Target, a YchJ family protein from Psychrosphaera (possibly one domain of it): MLCFCKSGESFSNCCEALLSGKTPADTCEQLMRSRFSAFASGNTSYLLATSSVDLAKSLTQQELIETCDTFSFVHLDVLNHDQDTVEFIAHLLLGDQHHQIHERSHFIKQNGNWKYDTGELSDTPIIKLNRNDLCPCQSGKKFKKCHSV

Starting design, a 72-residue minibinder: QKKKIKIPFDIYLVLLALFLKYMENGEDYADFSKLAKKKLKKHGAEDNADELVEQFAEFIESEFKKFKKKKK

Structure prediction before any mutation:
Amino acid sequence: MLCFCKSGESFSNCCEALLSGKTPADTCEQLMRSRFSAFASGNTSYLLATSSVDLAKSLTQQELIETCDTFSFVHLDVLNHDQDTVEFIAHLLLGDQHHQIHERSHFIKQNGNWKYDTGELSDTPIIKLNRNDLCPCQSGKKFKKCHSV
Amino acid sequence: QKKKIKIPFDIYLVLLALFLKYMENGEDYADFSKLAKKKLKKHGAEDNADELVEQFAEFIESEFKKFKKKKK
């Protein structure tokens, strides 16, 4: 299966080893992609484990479970990255609501491992999807034949 | 010029899910606001939690207003 993070690689060749704990992330982009895959697959333990100490203190696993249950995480556009930041647009669905969340993420190393720390959110438009619109997941299918139900 | 909101992605999503529940259930914004401030203060935003909650709410309400109006 293709990876949830939309890198174009298979899941087994992309995020699977990170989510399973077999390998740490080598770069901020790799960590960010693995965290998107964790949201998309409901791997909330990975989200907590890859959060900085300060971020993890402000979150509970139950809150993350409810978030992953509320939204479908369907596409990721990585716009830019450098050594400790990633800029992306995450595409989420809730019913006919298409949320586009644009963030510039900041990462830090804690005990030698990359952790997500914080970010700056830009516009977060919410767009109504009609049945005949192309699905935001970019499968090439209409919404009615993809994520509409 | 629109200002950026400094809230981590994970916290933003938690607050968004909470906000949607309060909107759907017709619950009081003050109850949402109290919980959101508590979470942001726990994250370390003690000095600006009130401002961040207001920015978050304005941001989301503006987007839902546009969503409901849907102009051609």

The site centred on a hydrophobic patch of the target that included Phe39, Phe73, Phe88 and Ile101. Binder helix 1 lay across it, with its Asp10 forming a salt bridge to target Arg35. The binder's N-terminal loop paired with the target backbone at Gly119 and Leu121, helix 2 sat beside target Ser58, and helix 3 followed the target loop around Ile126. All structures and outcomes here came from prediction, and no affinity was measured.

Mutating binder Lys42 to Arg, in helix 2, was predicted to be harmless, with no benefit. Arginine still rested against target Ser58 but lacked the lysine's hydrogen bond to the backbone of target Lys57, suggesting that this bond mattered little. The starting design stayed.

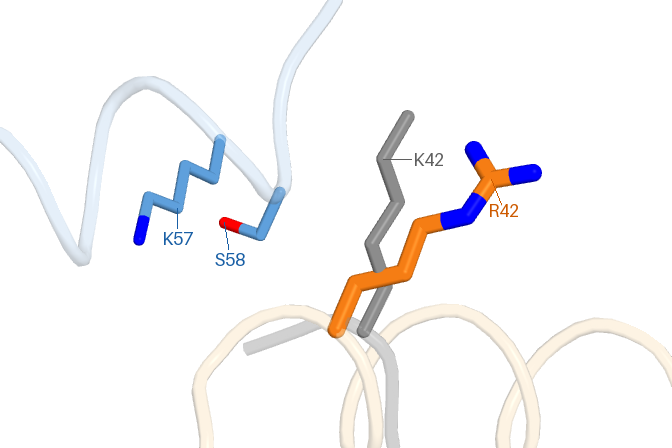
Binder Lys42 to Arg beside target Lys57 and Ser58, with the old side chain gray, the new one orange and target residues blue. Each close-up shows one of several predicted models, with close polar atoms joined by dashes; only those that persist from model to model count as bonds in the text.

Changing binder Phe67 to Asp, in helix 3, left the modelled interface about as good and was not kept. The ring had covered target Gln97, Ile126, Ile127 and Lys128, whereas aspartate found no lasting partner. New packing elsewhere, including binder Phe59 on target Ile126, may have compensated.

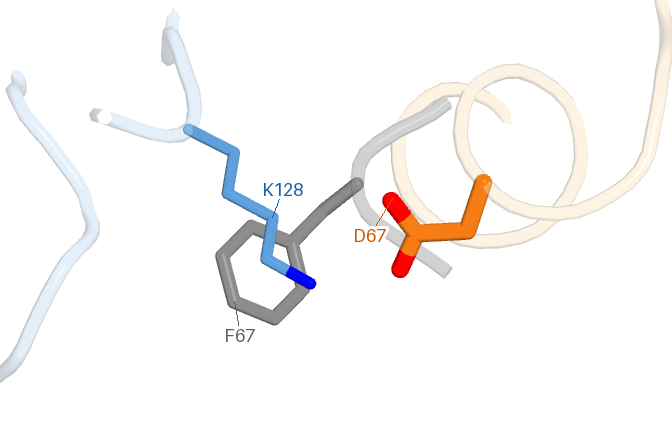
Binder Phe67 to Asp near target Lys128, with the old binder overlaid on the new pose.

A variant combining binder Val14 to Glu, Lys21 to Glu, Glu63 to Asp and Phe64 to His was predicted to be neutral and was dropped. In helix 1, Glu14 brought a like charge near target Glu63, while Glu21 stayed unengaged. Both helix 3 positions lost their hold on target Ile126. New packing by binder Ile11 and Leu13 possibly offset these costs.

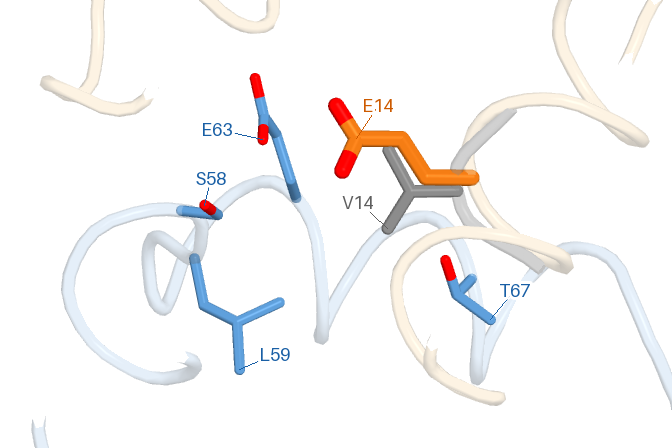
Binder Val14 to Glu among target Ser58, Leu59, Glu63 and Thr67.

With binder His43 to Ala, in helix 2, the modelled interface improved, giving a new best design so far. Histidine had pressed against target Leu55 and Ser58, while alanine only grazed target Asp54 and Ser58. Removing a bulky polar ring may have let the binder settle more comfortably against this target helix.

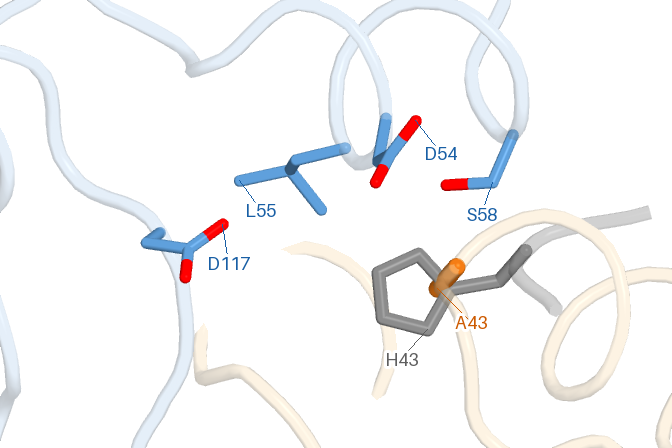
Binder His43 to Ala with target Asp54, Leu55, Ser58 and Asp117.

On that background, binder Ile5 to Phe and Leu20 to Val made little predicted difference and were set aside. In the N-terminal loop, Phe5 kept the backbone bond to target Leu121 and added packing against it. Position 20, in helix 1, traded target Phe71 for Leu94, and binder Tyr12 lost its contact with target Thr124.

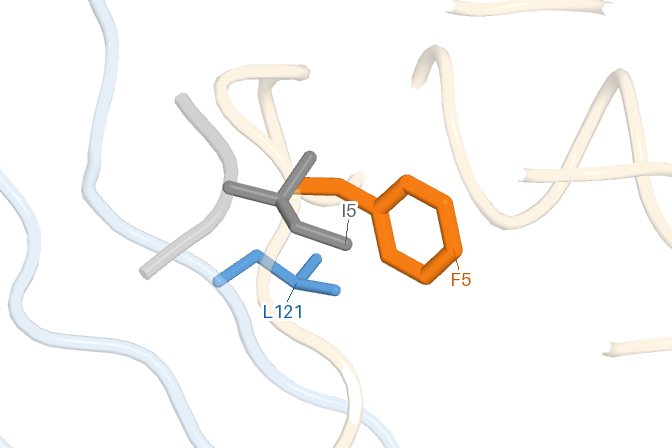
Binder Ile5 to Phe next to target Leu121.

The modelled interface deteriorated with binder Ile60 to Leu, in helix 3, so isoleucine stayed. It had only brushed target Thr124, and leucine made no persistent contact. However, binder Tyr12 let go of target Thr124 and binder Phe64 of target Gln97, so the altered branching may have shifted how the helices sat.

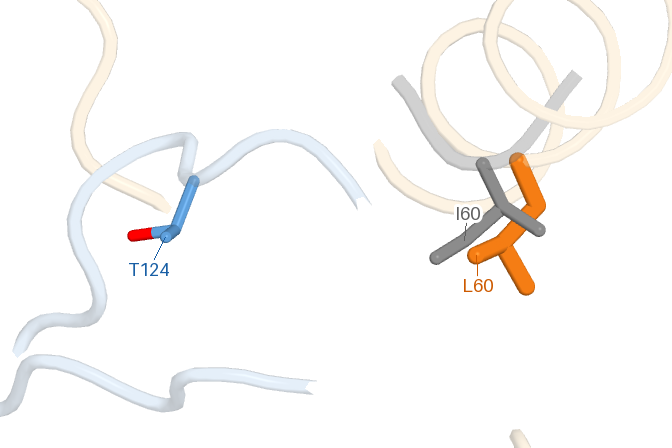
Binder Ile60 to Leu near target Thr124.

Binder Glu24 to Arg together with Lys42 to Arg was predicted to be harmless but no better, and neither was retained. Position 24, in helix 1, had no stable target partner with either charge. Arg42 kept its packing on target Ser58 and added a hydrogen bond to the target Lys57 backbone, again apparently of little value.

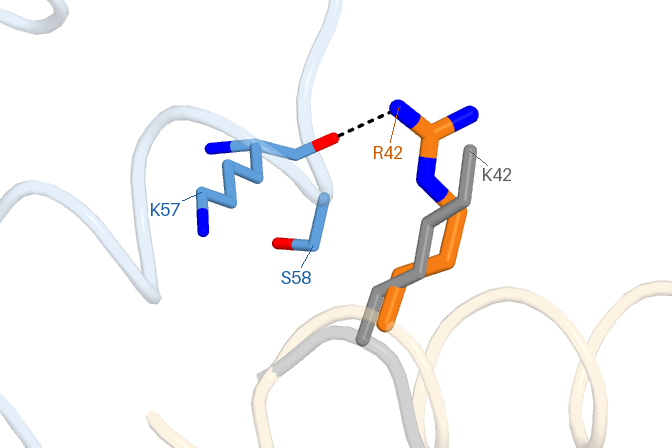
Binder Lys42 to Arg with target Lys57 and Ser58.

Pairing binder Ile5 to Phe with Phe9 to Ser left the modelled interface level with the best design so far, which stood. At the start of helix 1, Phe9 had nestled among target Phe39, Phe73, Phe88, Ala90, Ile101 and Tyr116. Serine gave up that packing but added side-chain hydrogen bonds to target Glu103 and Tyr116. Meanwhile, binder Phe5 lay against target Leu121 and Asp123, and binder Lys3 paired with the Asp123 backbone. These gains seemingly balanced the lost burial.

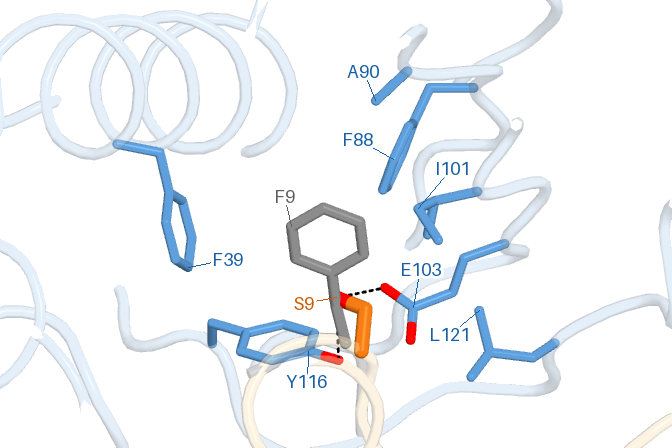
Binder Phe9 to Ser amid target Phe39, Phe88, Ala90, Ile101, Glu103, Tyr116 and Leu121.

Binder Lys4 to Val, Ile5 to Phe, Phe9 to Ser and Lys70 to Gln were jointly predicted to be helpful, and all were carried forward. Phe5 and Ser9 behaved as in the previous variant, pointing to the added mutations as the difference. Val4 simply kept the contact with target Glu120. In the C-terminal tail, Lys70 had scarcely reached target Lys128, whereas Gln70 hydrogen-bonded to the backbone of target Ile126 and Lys128. An amide can both donate and accept such bonds, making Gln70 the likelier contributor, though it was not tested alone.

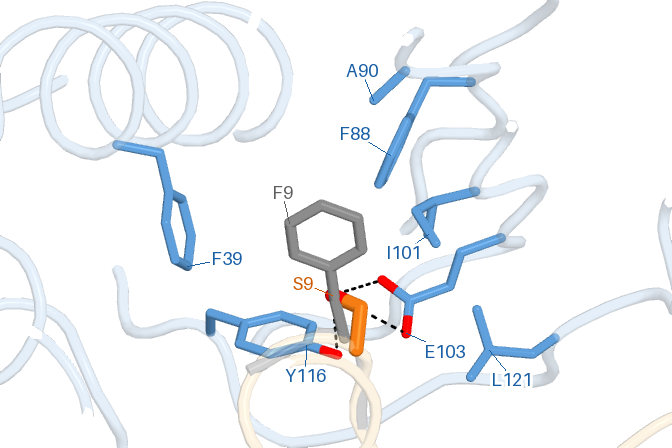
Binder Phe9 to Ser, with target residues including Phe39, Phe88, Glu103 and Tyr116.

Combining binder Tyr12 to Phe, Glu63 to Leu, Phe64 to Val and Phe67 to Leu was predicted to be harmful, and the variant was discarded. Phe12 preserved the packing on target Ile101 and Leu121. In helix 3, Leu63 could not hydrogen-bond to the target Ile126 backbone, and the smaller Val64 and Leu67 largely withdrew from target Gln97 and Ile126. Partial losses here had been tolerated earlier, so weakening the whole face at once may have been too much.

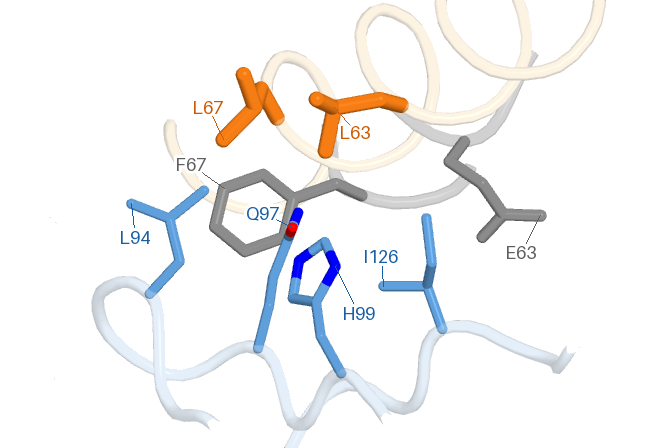
Binder Phe67 to Leu and Glu63 to Leu near target Leu94, Gln97, His99 and Ile126, with the old binder overlaid on the new pose.

The modelled interface held steady with binder Lys3 to Phe and Leu20 to Thr, which were not adopted. Position 3 exchanged backbone bonds with target Asp123 for packing on a surface that included target His102, Arg104 and Glu120. Binder Thr20 met target Leu94 instead of Phe71. Fresh backbone bonds from binder Lys2 and Val4 suggested that the loop had found an equivalent arrangement.

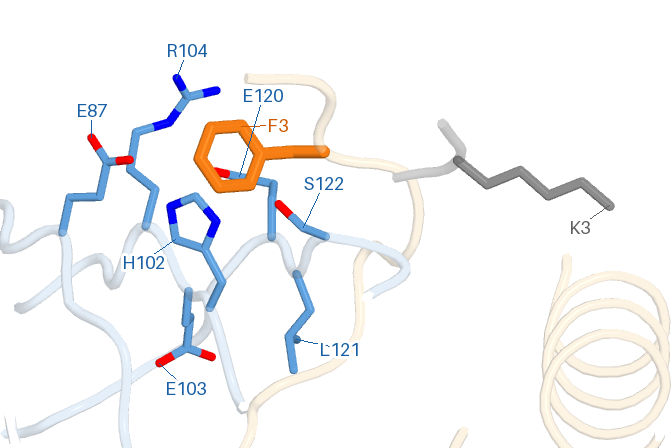
Binder Lys3 to Phe by target residues including His102, Arg104 and Glu120, with the old binder overlaid on the new pose.

With binder Lys2 to Leu, Val14 to Glu, Lys39 to Tyr and Phe64 to Ala, the modelled interface deteriorated sharply, and none was kept. Binder Leu2 gained packing on target Asp123, but binder Ala64 lost target Gln97 and Ile126. Target Glu63 exchanged its salt bridge with binder Lys39 for a hydrogen bond to tyrosine. It also faced the negative charge of binder Glu14, which bonded to target Thr67. Glu14 had been tolerated with Lys39 present, so unbalanced repulsion was a plausible but unisolated cause.

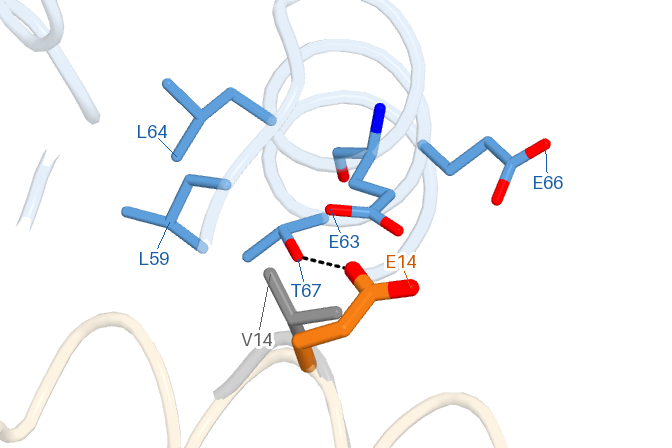
Binder Val14 to Glu among target Leu59, Glu63, Leu64, Glu66 and Thr67.

Binder Ser9 to Asn with Tyr12 to Ile, both in helix 1, was predicted to be very harmful and was rejected. Asn9 kept the hydrogen bonds to target Glu103 and Tyr116 while pressing against both. Ile12 retained target Leu121 but lost Ile101. Size alone seemed a poor explanation at position 9, where phenylalanine had fitted. The amide's geometry, the missing ring at position 12, or both may have been responsible.

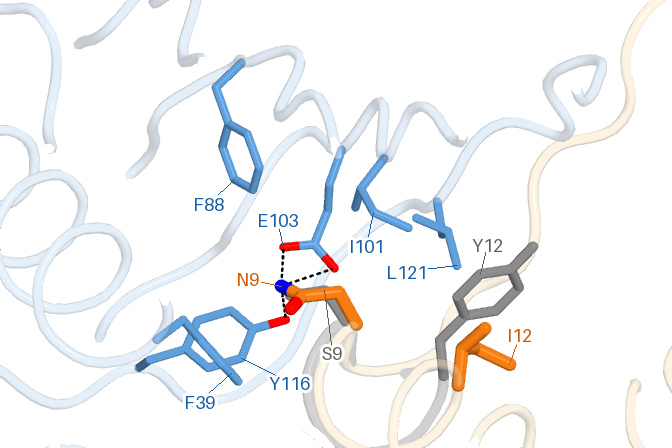
Binder Ser9 to Asn and Tyr12 to Ile with target Phe39, Phe88, Ile101, Glu103, Tyr116 and Leu121.

Binder Lys39 to Leu, in helix 2, and Ala45 to Lys, in the following loop, improved the modelled interface and entered the best design so far. Leu39 surrendered the salt bridge to target Glu63 and the bond to the target Ser58 backbone, keeping only glancing contact. Position 45 remained unengaged. These local changes did not explain the gain. It may have been indirect, since binder Ile7 regained its backbone bond to target Gly119 and binder Ile11 reached target Leu59.

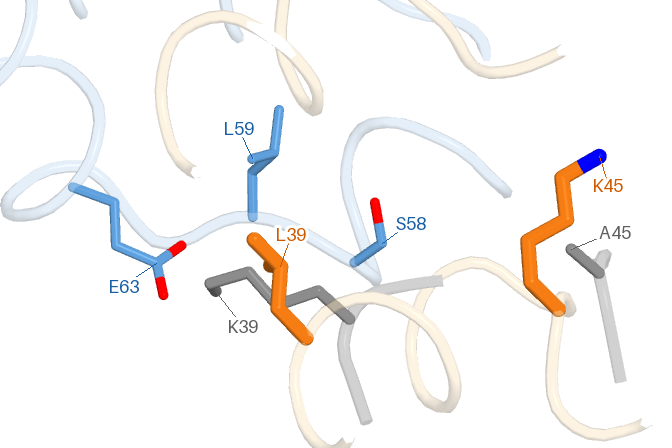
Binder Lys39 to Leu and Ala45 to Lys, with target Ser58, Leu59 and Glu63.

Mutating binder Val4 to Ile was predicted to be harmless, without enough gain to replace valine. The longer side chain left target Glu120 and only skimmed target Leu121 and Asp123, so its extra carbon apparently found nothing useful to fill.

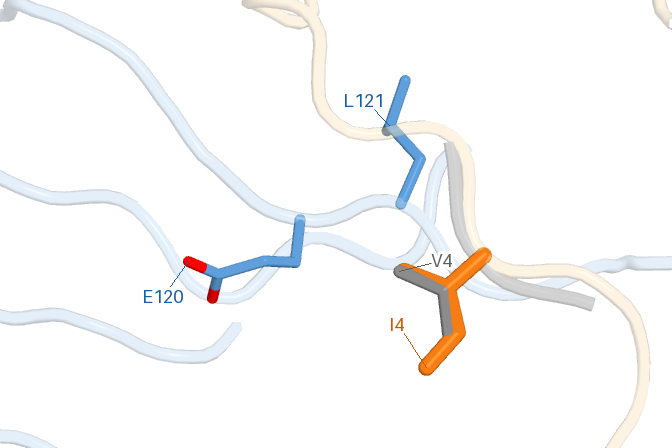
Binder Val4 to Ile beside target Glu120 and Leu121.

Under binder Ile60 to Thr and Glu63 to Ala, the modelled interface deteriorated, and both were dropped. Ala63 still touched target Ile126 but lost the hydrogen bond to its backbone and the packing on target Pro125. Position 60 had no lasting target contact before or after. Since that bond had been lost harmlessly before, and replacing Ile60 alone had hurt, disturbed packing within the binder was also a plausible cause.

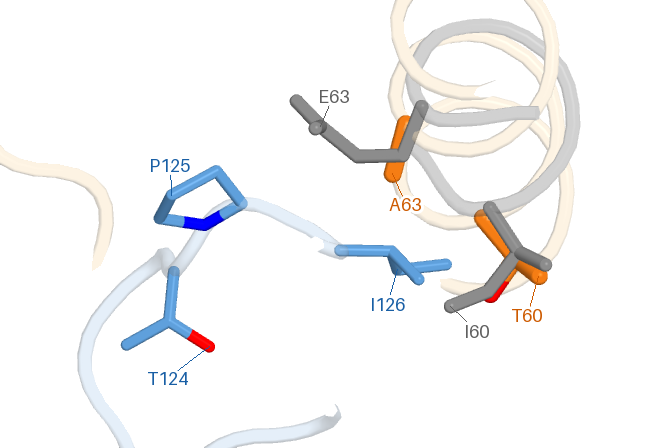
Binder Glu63 to Ala and Ile60 to Thr near target Thr124, Pro125 and Ile126.

The overall best design carried Lys4 to Val, Ile5 to Phe, Phe9 to Ser, Lys39 to Leu, His43 to Ala, Ala45 to Lys and Lys70 to Gln. Its interface was modelled with confidence and predicted to be far better than the starting one.

Final sequence: QKKVFKIPSDIYLVLLALFLKYMENGEDYADFSKLAKKLLKKAGKEDNADELVEQFAEFIESEFKKFKKQKK

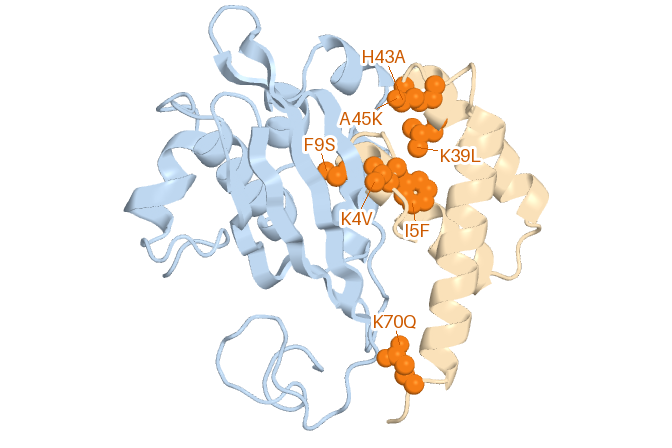
The final complex, with the target pale blue, the binder pale orange and side chains that differ from the start as orange spheres.

Against this target, the predictions favored an N-terminal segment whose backbone, at positions 3, 5 and 7, paired with target Asp123, Leu121 and Gly119. Helix 1 carried the centre of the interface, with binder Asp10 opposite target Arg35, an aromatic ring at position 12 over target Ile101 and Leu121, and aliphatic side chains at positions 11, 13 and 16. Binder position 9 accepted either a buried phenylalanine or, alongside Phe5, a serine bonding to target Glu103 and Tyr116. Along the target's Ile126 loop, the favored design offered Glu63, aromatic rings at 64 and 67, and a backbone-binding amide at 70. Helix 2 did better with light contact, using a small residue at 43 and, together with Lys45, leucine at 39.

The predictions argued against replacing binder Ile60, stripping the helix 3 face all at once, or combining binder Asn9 with Ile12. More tentatively, they disfavored placing an acid near target Glu63 without a positive charge to balance it.